# Editing a minibinder against a Clostridium transglutaminase-like protein

The target is a transglutaminase-like domain-containing protein from Clostridium, possibly a single domain of it.

Target sequence: MFKDYCDFNRECIINLVGNITQGEYGINKIQKIFLIAKNNIEYDMFCNLQYASETLVFARGDNLDKTLLLYTLLISEGFDCNLCYAVVKDNSKLISKSGKNIKWFYVTVNYFGKLIELDCSFDRSFMNAAKIRYISKGVDFKLENYIYENEKLFNVVKRYSINMEERNDEFYEFACTSY

Starting sequence of the 69-residue minibinder: KPKTLEEKKEYLIERFKEVPKRNPEYAEFAKDAMKIIREIKTDEDLKEFRFGPGGLADLFEEFRRRKAQ

Predicted structure:
């Protein structure tokens, strides 16, 4: 099941978030958790699927690894969030080596009726080295707002929500399948 | 993607070798984890270390608790 990878009843996850976000609440807490997953974990497209605890210990992960970590940290603090993905065309060919459309995972948080979209995939150092810019303001960090060489990094084809309660004994195969 | 037991172990050991560079405070845990991985002889035991009770995540949290004293 999807939640088998995201259901971390691990004290290391709970204690880490509690220690780092002490005294924070609301939108500020969501943003602090987001920045941990984004900038404290290096983007590495060659990582394999791993648990949130492994991602924390290694401090490296791919798009899915980092998204699973962000989801786990947010649910450990009681936020109402979902795991989602978009099928995207990578206009840069930096991310999709094959040129095929790929799955790009992200988190949405429902905060008192406001939907906050959070893509934590690229750390600051990777964005600088790859010359990827982010062009929007606010509490969201949306995958469609990346710019590479004055063009959109991703063209979104379609978006999906993942049902965390659905049985999917092949979640790993689903997550790794490219289009 | 690693497929054999030895390839899977090598992948994990290479990840743990990077830990001291990024998180020096976890260097002793990484050394202990690599020692355990080197002694694993089956895919099932490796899966139990990675994903099972008493495995990687629980050992890491125990390590963190001891350092916090």
């Amino acid at each position: 099941m999807f939640k088998d990878y995201c259901d971390f009843n691990r004290e290391c996850i709970i204690n880490l978030v509690g220690n780092i976000t002490q005294g924070e609440y609301g939108i500020n807490k969501i943003q602090k958790i987001f920045l941990i997953a984004k900038n404290n974990i290096e983007y590495d497209m060659f990582c394999n699927l791993q648990y949130a605890s492994e991602t924390l210990v290694f401090a490296r992960g791919d798009n899915l690894d980092k998204t699973l970590l962000l989801y786990t940290l947010l649910i450990s603090e009681g936020f109402d969030c979902n795991l989602c993905y978009a099928v995207v065309k990578d206009n840069s060919k930096l991310i999709s080596k094959s040129g095929k459309n790929i799955k790009w995972f992200y988190v949405t948080v429902n905060y008192f009726g406001k939907l906050i979209e959070l893509d934590c995939s690229f750390d600051r150092s990777f964005m600088n080295a790859a010359k990827i810019r982010y062009i929007s303001k606010g509490v969201d960090f949306k995958l469609e707002n990346y710019i590479y060489e004055n063009e959109k990094l991703f063209n979104v084809v379609k978006r999906y929500s993942i049902n965390m309660e659905e049985r999917n004994d092949e979640f790993y195969e689903f997550a790794c399948t490219s289009y | 993607k690693p497929k054999t037991l030895e390839e899977k172990k090598e992948y994990l050991i290479e990840r743990f070798k990077e830990v001291p560079k990024r998180n020096p405070e976890y260097a002793e845990f990484a050394k202990d984890a690599m020692k355990i991985i080197r002694e694993i002889k089956t895919d099932e035991d490796l899966k139990e270390f990675r994903f099972g009770p008493g495995g990687l995540a629980d050992l890491f949290e125990e390590f963190r608790r001891r350092k916090a004293q």

The site on the target combined helices, bearing residues such as E11, N15, E54, V57, F58 and E173, with loops bearing R10, E42, C47 to Y51, A59 and R60.

All structures and outcomes here were computed, and none was confirmed by experiment. Each candidate was built from, and compared with, the parent sequence, meaning the best design up to that point. Edited positions always belong to the binder.

## Y11->K

Y11->K put a flexible cation in place of an aromatic ring in helix 1. The starting design had no reliable placement on the target, so Y11 had no known partners.

The prediction marked this as probably a worse binder, and it was dropped. Its placement was also uncertain, leaving no contacts to explain the result.

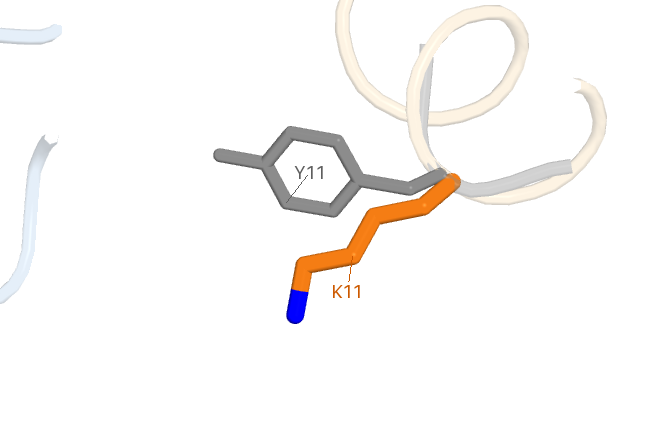
Y11->K, with the old side chain gray and the new one orange; target residues, blue in these close-ups, are too distant to appear here. Dashes in these pictures mark polar contacts in a single prediction; the text goes by what most predictions agree on, which may be fewer bonds.

## N23->M and A57->T

These edits made a loop residue hydrophobic and added a branched side chain to helix 4. Neither original residue had assignable contacts.

Predicted binding worsened, and both were discarded. The candidate still had no dependable pose, and the two effects could not be separated.

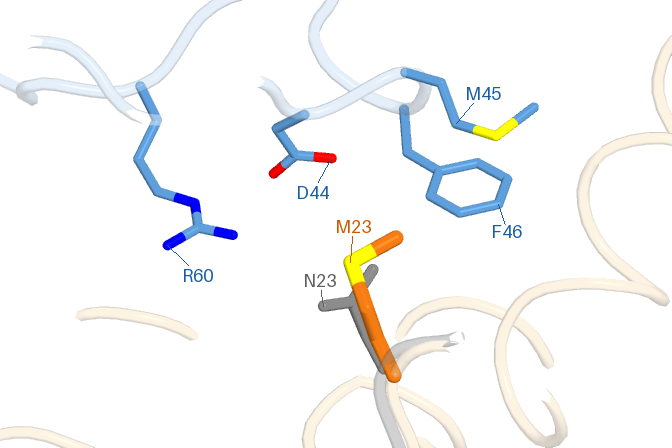
N23->M with target D44, M45, F46 and R60, the old binder overlaid on the new pose.

## F60->L

F60, in helix 4 and likewise without known partners, became the smaller leucine.

All told, the variant was predicted to bind more strongly, and it became the parent sequence. A credible pose emerged, with L60 against target C12 and V57. Leucine may have fitted this nonpolar patch more easily in that background.

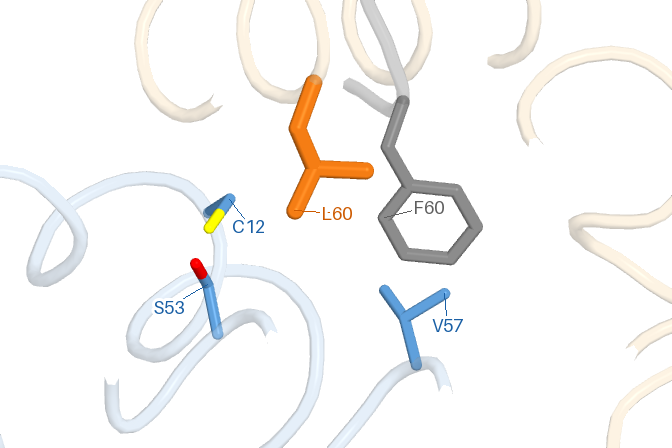
F60->L with target C12, S53 and V57.

## R15->P

R15, in helix 1, formed a salt bridge with target D44 and lay against target F58 and R60, despite sharing the latter's charge.

Proline made for a much worse predicted binder and was rejected. The pose became uncertain, plausibly because proline both removed those contacts and disrupted the helix's backbone hydrogen bonding.

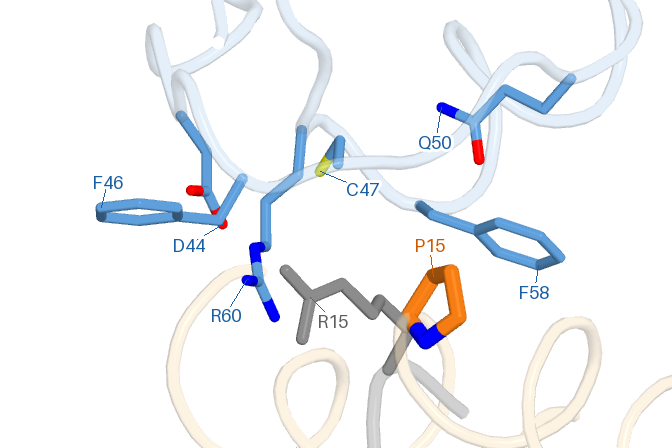
R15->P with target D44, F58 and R60.

## Y11->R

Y11 now rested on target C47 and N48, hydrogen bonding to the N48 backbone and to Q50.

Compared with the parent sequence, the arginine candidate showed a large loss of predicted affinity, and tyrosine stayed. No reliable pose remained. Arginine can donate hydrogen bonds, but it probably could not reproduce the ring's fit against this loop.

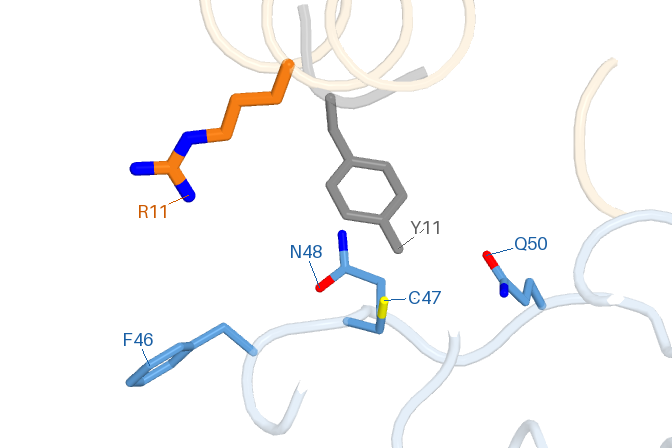
Y11->R with target F46, C47, N48 and Q50.

## K1->R, A33->M, F51->S and A57->G

The N-terminal K1 grazed target N48, Y172 and C176, while A33 in helix 2 had no stable partner. F51 in helix 3 lay against target Y5 and Y51, and A57 only brushed target N9.

This was probably a far better binder, according to the prediction, and all four edits were carried forward. R1 packed against target Y172 and C176 and formed a salt bridge with target E173. S51 still touched target Y51, whereas M33 and G57 made no lasting contact. Binder Y11 and L12 also gained packing against target Q50 and F58, respectively. The salt bridge was an attractive explanation, but no edit could be credited alone.

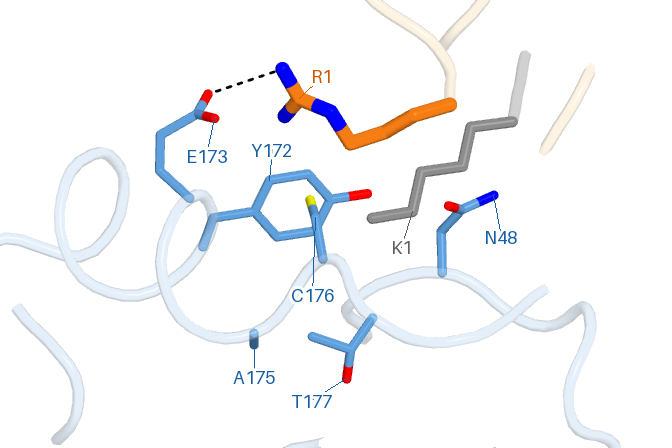
K1->R with target N48, Y172, E173 and C176.

## E18->Q and Y26->V

E18, in helix 1, made marginal contact with target R60, and the loop residue Y26 leaned on target V57.

Modelled binding weakened, so neither edit was kept. Q18 hydrogen bonded to target R60, but V26 scarcely reached target V57. Elsewhere, polar contacts appeared while packing against target Q50, A59 and L16 disappeared. The lost packing may have outweighed the new bonds.

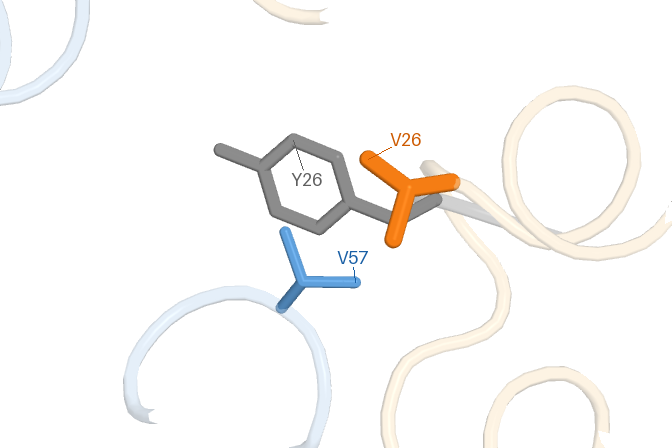
Y26->V with target V57.

## Y11->F, F16->K, R22->K and Y26->D

Y11 packed and hydrogen bonded along the target's C47–Q50 loop. F16, also in helix 1, covered target V57 and F58, and Y26 touched target V57. R22, in the same helix as F16, paired with target E42 and lay against target R60.

The variant was predicted to bind far more weakly and was discarded. It had no trustworthy pose. Removing Y11's hydroxyl and placing charges against a hydrophobic patch were both plausible causes.

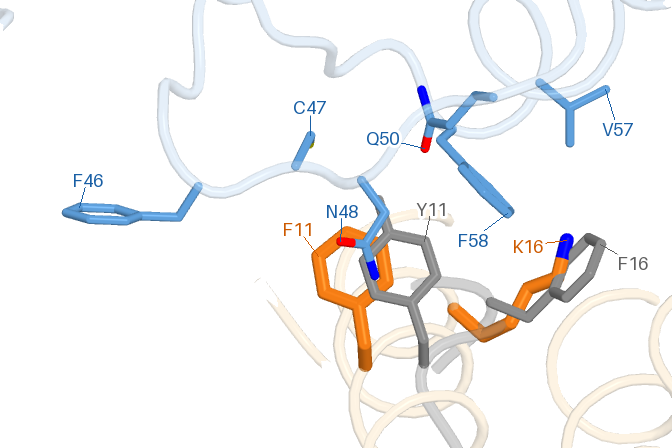
Y11->F and F16->K with target C47, N48, Q50, V57 and F58.

## R1->Q

R1 held a salt bridge to target E173 and packed against target Y172 and C176. Glutamine removed its charge.

The edit made for a far worse binder in the prediction, and arginine stayed. Q1 touched target N48 and C176 and hydrogen bonded to the target L49 backbone, but the salt bridge was gone. Binder N23 and Y26 also lost contacts, while G52 and E61 gained some. The result suggested that a neutral hydrogen bond was a poor replacement for the charge pair.

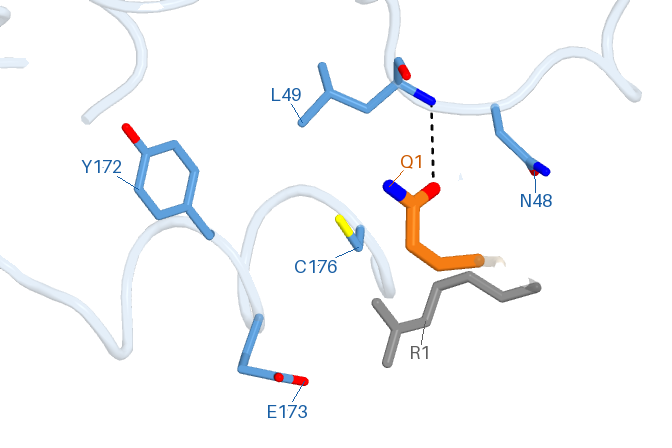
R1->Q with target N48, L49, Y172, E173 and C176.

## R1->D, Y11->S, V19->I and N23->M

R1 paired with target E173, and Y11 lay along the target's C47–Q50 loop. V19, in helix 1, touched target V57 and F58. N23 hydrogen bonded to the backbone of target L56 and V57 and touched target A59.

Predicted affinity fell steeply from that of the parent sequence, and the set was rejected. No dependable pose survived. Aspartate could have repelled target E173, and serine lacked tyrosine's reach, though neither effect was isolated.

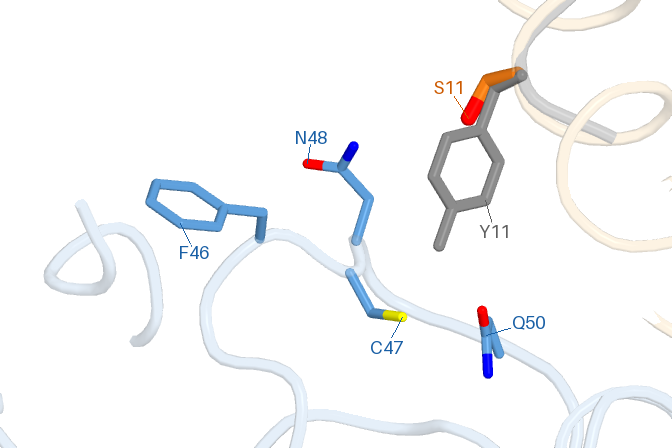
Y11->S with target C47, N48 and Q50, overlaid on the earlier pose.

## P2->G, V19->Y, E61->F and R64->H

P2, in the N-terminal loop, touched target N48, and V19 sat against target V57 and F58. In helix 4, E61 lay against the similarly charged target E11, and R64 against target L16.

The computed verdict was a probably much worse binder, and nothing was kept. The pose was unresolved. Two bulky new rings might have crowded the interface, but the cause remained uncertain.

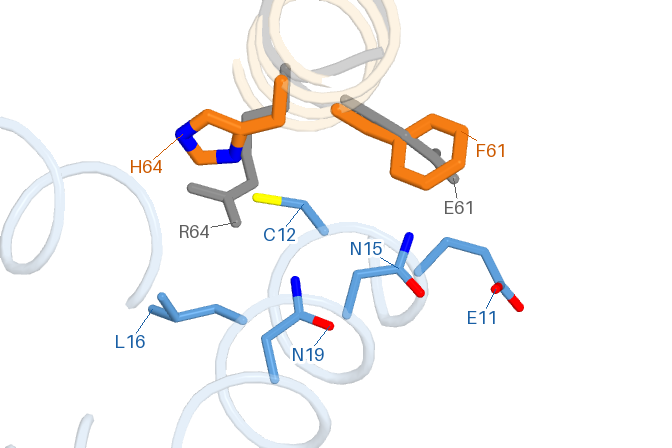
E61->F and R64->H with target E11, C12, N15 and L16, overlaid on the earlier pose.

## E18->P

This edit replaced a helix 1 residue that only skimmed target R60.

Predicted binding deteriorated sharply, so glutamate stayed. The candidate had no reliable pose. With so little direct contact at stake, distortion of the helix was the likelier cause.

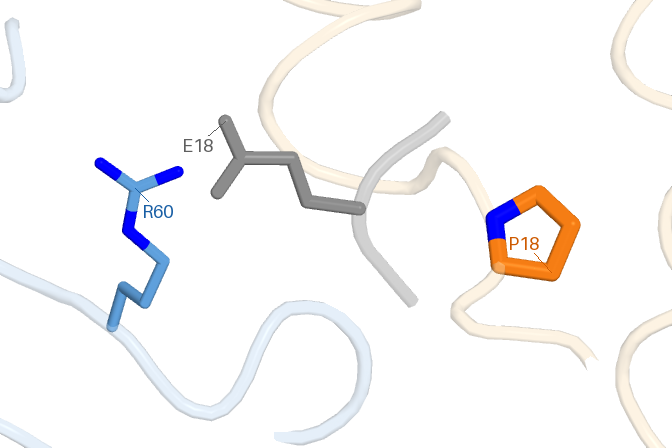
E18->P with target R60, overlaid on the earlier pose.

## R22->L and L60->F

R22 formed a salt bridge with target E42 but also pressed against the positive target R60. L60, which touched target C12 and V57, reverted to phenylalanine.

Overall, the variant was expected to bind more strongly, and it became the parent sequence. L22 packed against target E42, A59 and R60, and F60 against target V57. Binder D58 gained a salt bridge with target R10, while F16 and V19 lost touch with target V57. Relief of charge repulsion may have helped, although the edits were not separated. Leucine's earlier advantage at position 60 may have depended on its background.

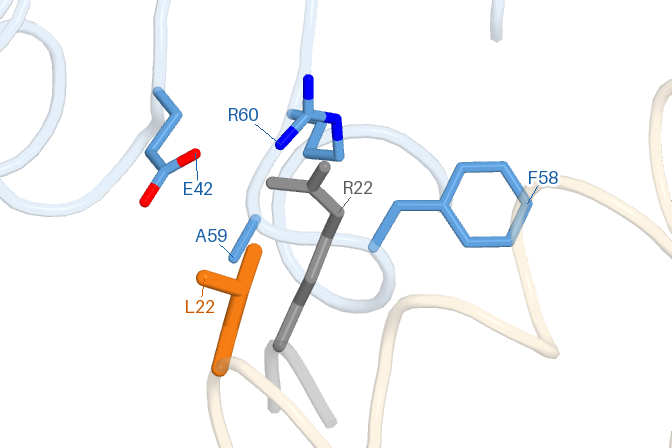
R22->L with target E42, F58, A59 and R60.

## D43->E

D43, in helix 3, had no persistent contact with the target.

Glutamate made for an essentially unchanged predicted binder and was not adopted. It found no partner either, as might be expected of a conservative edit away from the interface.

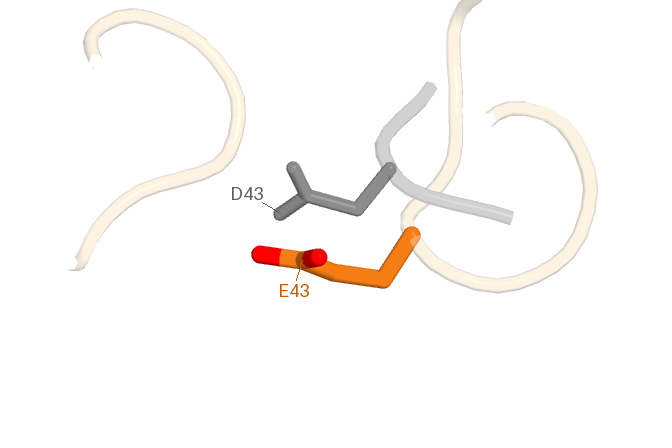
D43->E, with no target residue near enough to be drawn.

## G52->S

G52, in the loop between helices 3 and 4, lightly touched target R10.

Relative to the parent sequence, the serine candidate lost a great deal of predicted affinity and was dropped. Its backbone hydrogen bonded to target R10, but binder S51 lost its own such bond, and L22 lost packing against target E42 and A59. Despite some gains elsewhere, the loop may have needed glycine's backbone freedom to seat the binder well.

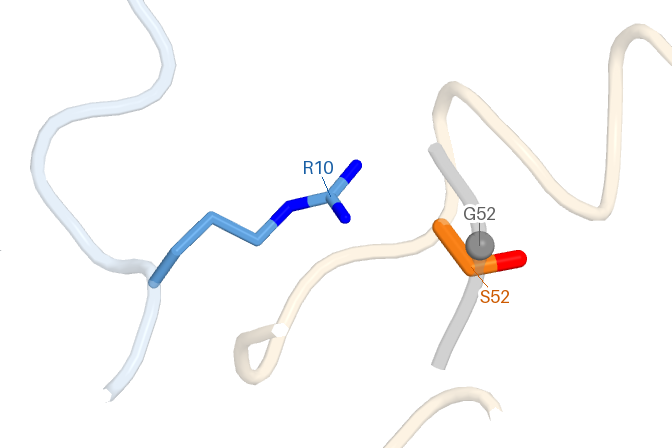
G52->S with target R10.

## R64->K

R64 made only slight contact with target L16, and lysine preserved its charge.

The prediction pointed to a better binder, and the edit was carried forward. K64 had no stable target contact, so its own interactions did not explain the gain. New packing of binder R50, P53 and L56 against target E54, R10 and V57, respectively, hinted at an indirect effect.

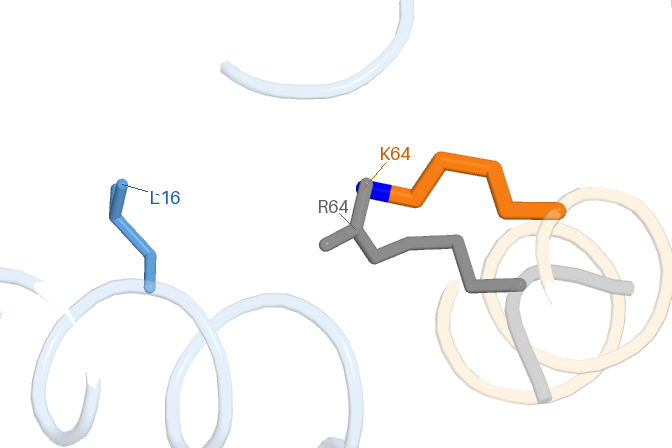
R64->K with target L16.

## E61->I

E61 now lay against target E11, C12 and N15 and hydrogen bonded to the last of these.

Computed binding became much weaker, and glutamate stayed. I61 still touched target E11 and C12 but no longer reached N15. Binder P53 lost its packing against target R10, and D58 its hydrogen bond to the target E11 backbone. This position appeared to need a long polar side chain, even beside an acidic target residue.

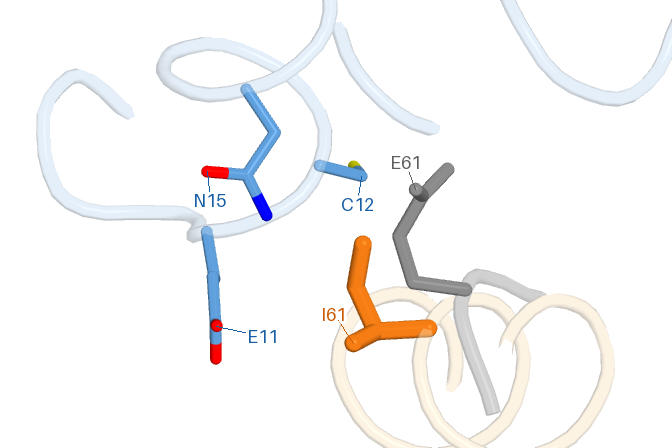
E61->I with target E11, C12 and N15.

## R50->Y, P53->L, G57->E and R65->Y

R50, in helix 3, lay against target Y51 and formed a salt bridge with target E54. The loop residue P53 rested on target R10. In helix 4, G57 grazed target E11, C12 and S53, and R65 paired with target E11.

Taken together, the edits were predicted to weaken binding greatly and were rejected. The pose became unreliable. Losing two salt bridges and adding an acid near target E11 could each have contributed.

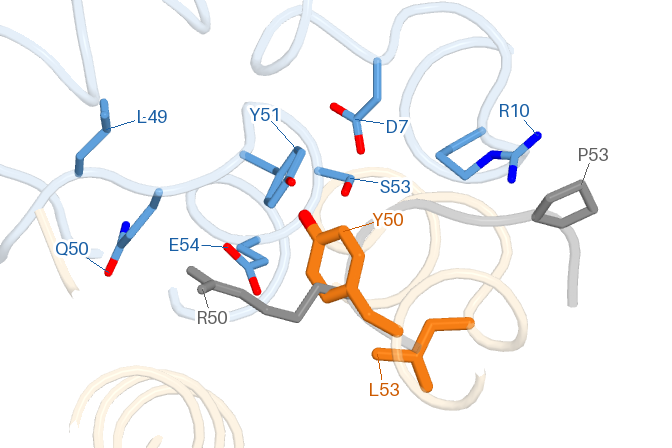
R50->Y and P53->L with target R10, Y51 and E54, overlaid on the earlier pose.

## The resulting design

The best design was the R64->K candidate, which differed from the start by K1->R, R22->L, A33->M, F51->S, A57->G and R64->K. It had a confidently modelled interface and far stronger predicted binding than the starting design.

Final sequence: RPKTLEEKKEYLIERFKEVPKLNPEYAEFAKDMMKIIREIKTDEDLKEFRSGPGGLGDLFEEFKRRKAQ

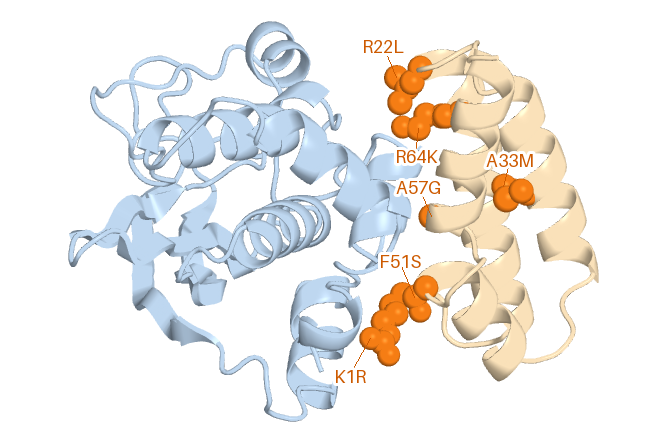
The final complex, with the target pale blue, the binder pale orange and side chains that differ from the start as orange spheres.

## What this target wants from a binder

The predictions favored arginine at binder position 1 for target E173, tyrosine at 11 for the target's C47–Q50 loop, and glutamate at 61 for target N15. Single edits supported each of these, as well as glycine at 52 beside target R10 and lysine over arginine at 64.

Other preferences rested on modelled contacts and combined edits. Binder L12, F16, V19 and the side chain of R15 packed around target F58. Hydrophobic L56 and F60 covered target V57, and L22 fitted beside target A59 and R60. Binder R50, D58 and R65 supplied complementary charges to target E54, R10 and E11, respectively.

The predictions argued against proline at 15 or 18 in helix 1, a cation at 11, removing the charge at 1, serine at 52 and isoleucine at 61. They also favored judging each edit across the whole interface, since a new hydrogen bond repeatedly accompanied weaker predicted binding when other contacts were lost.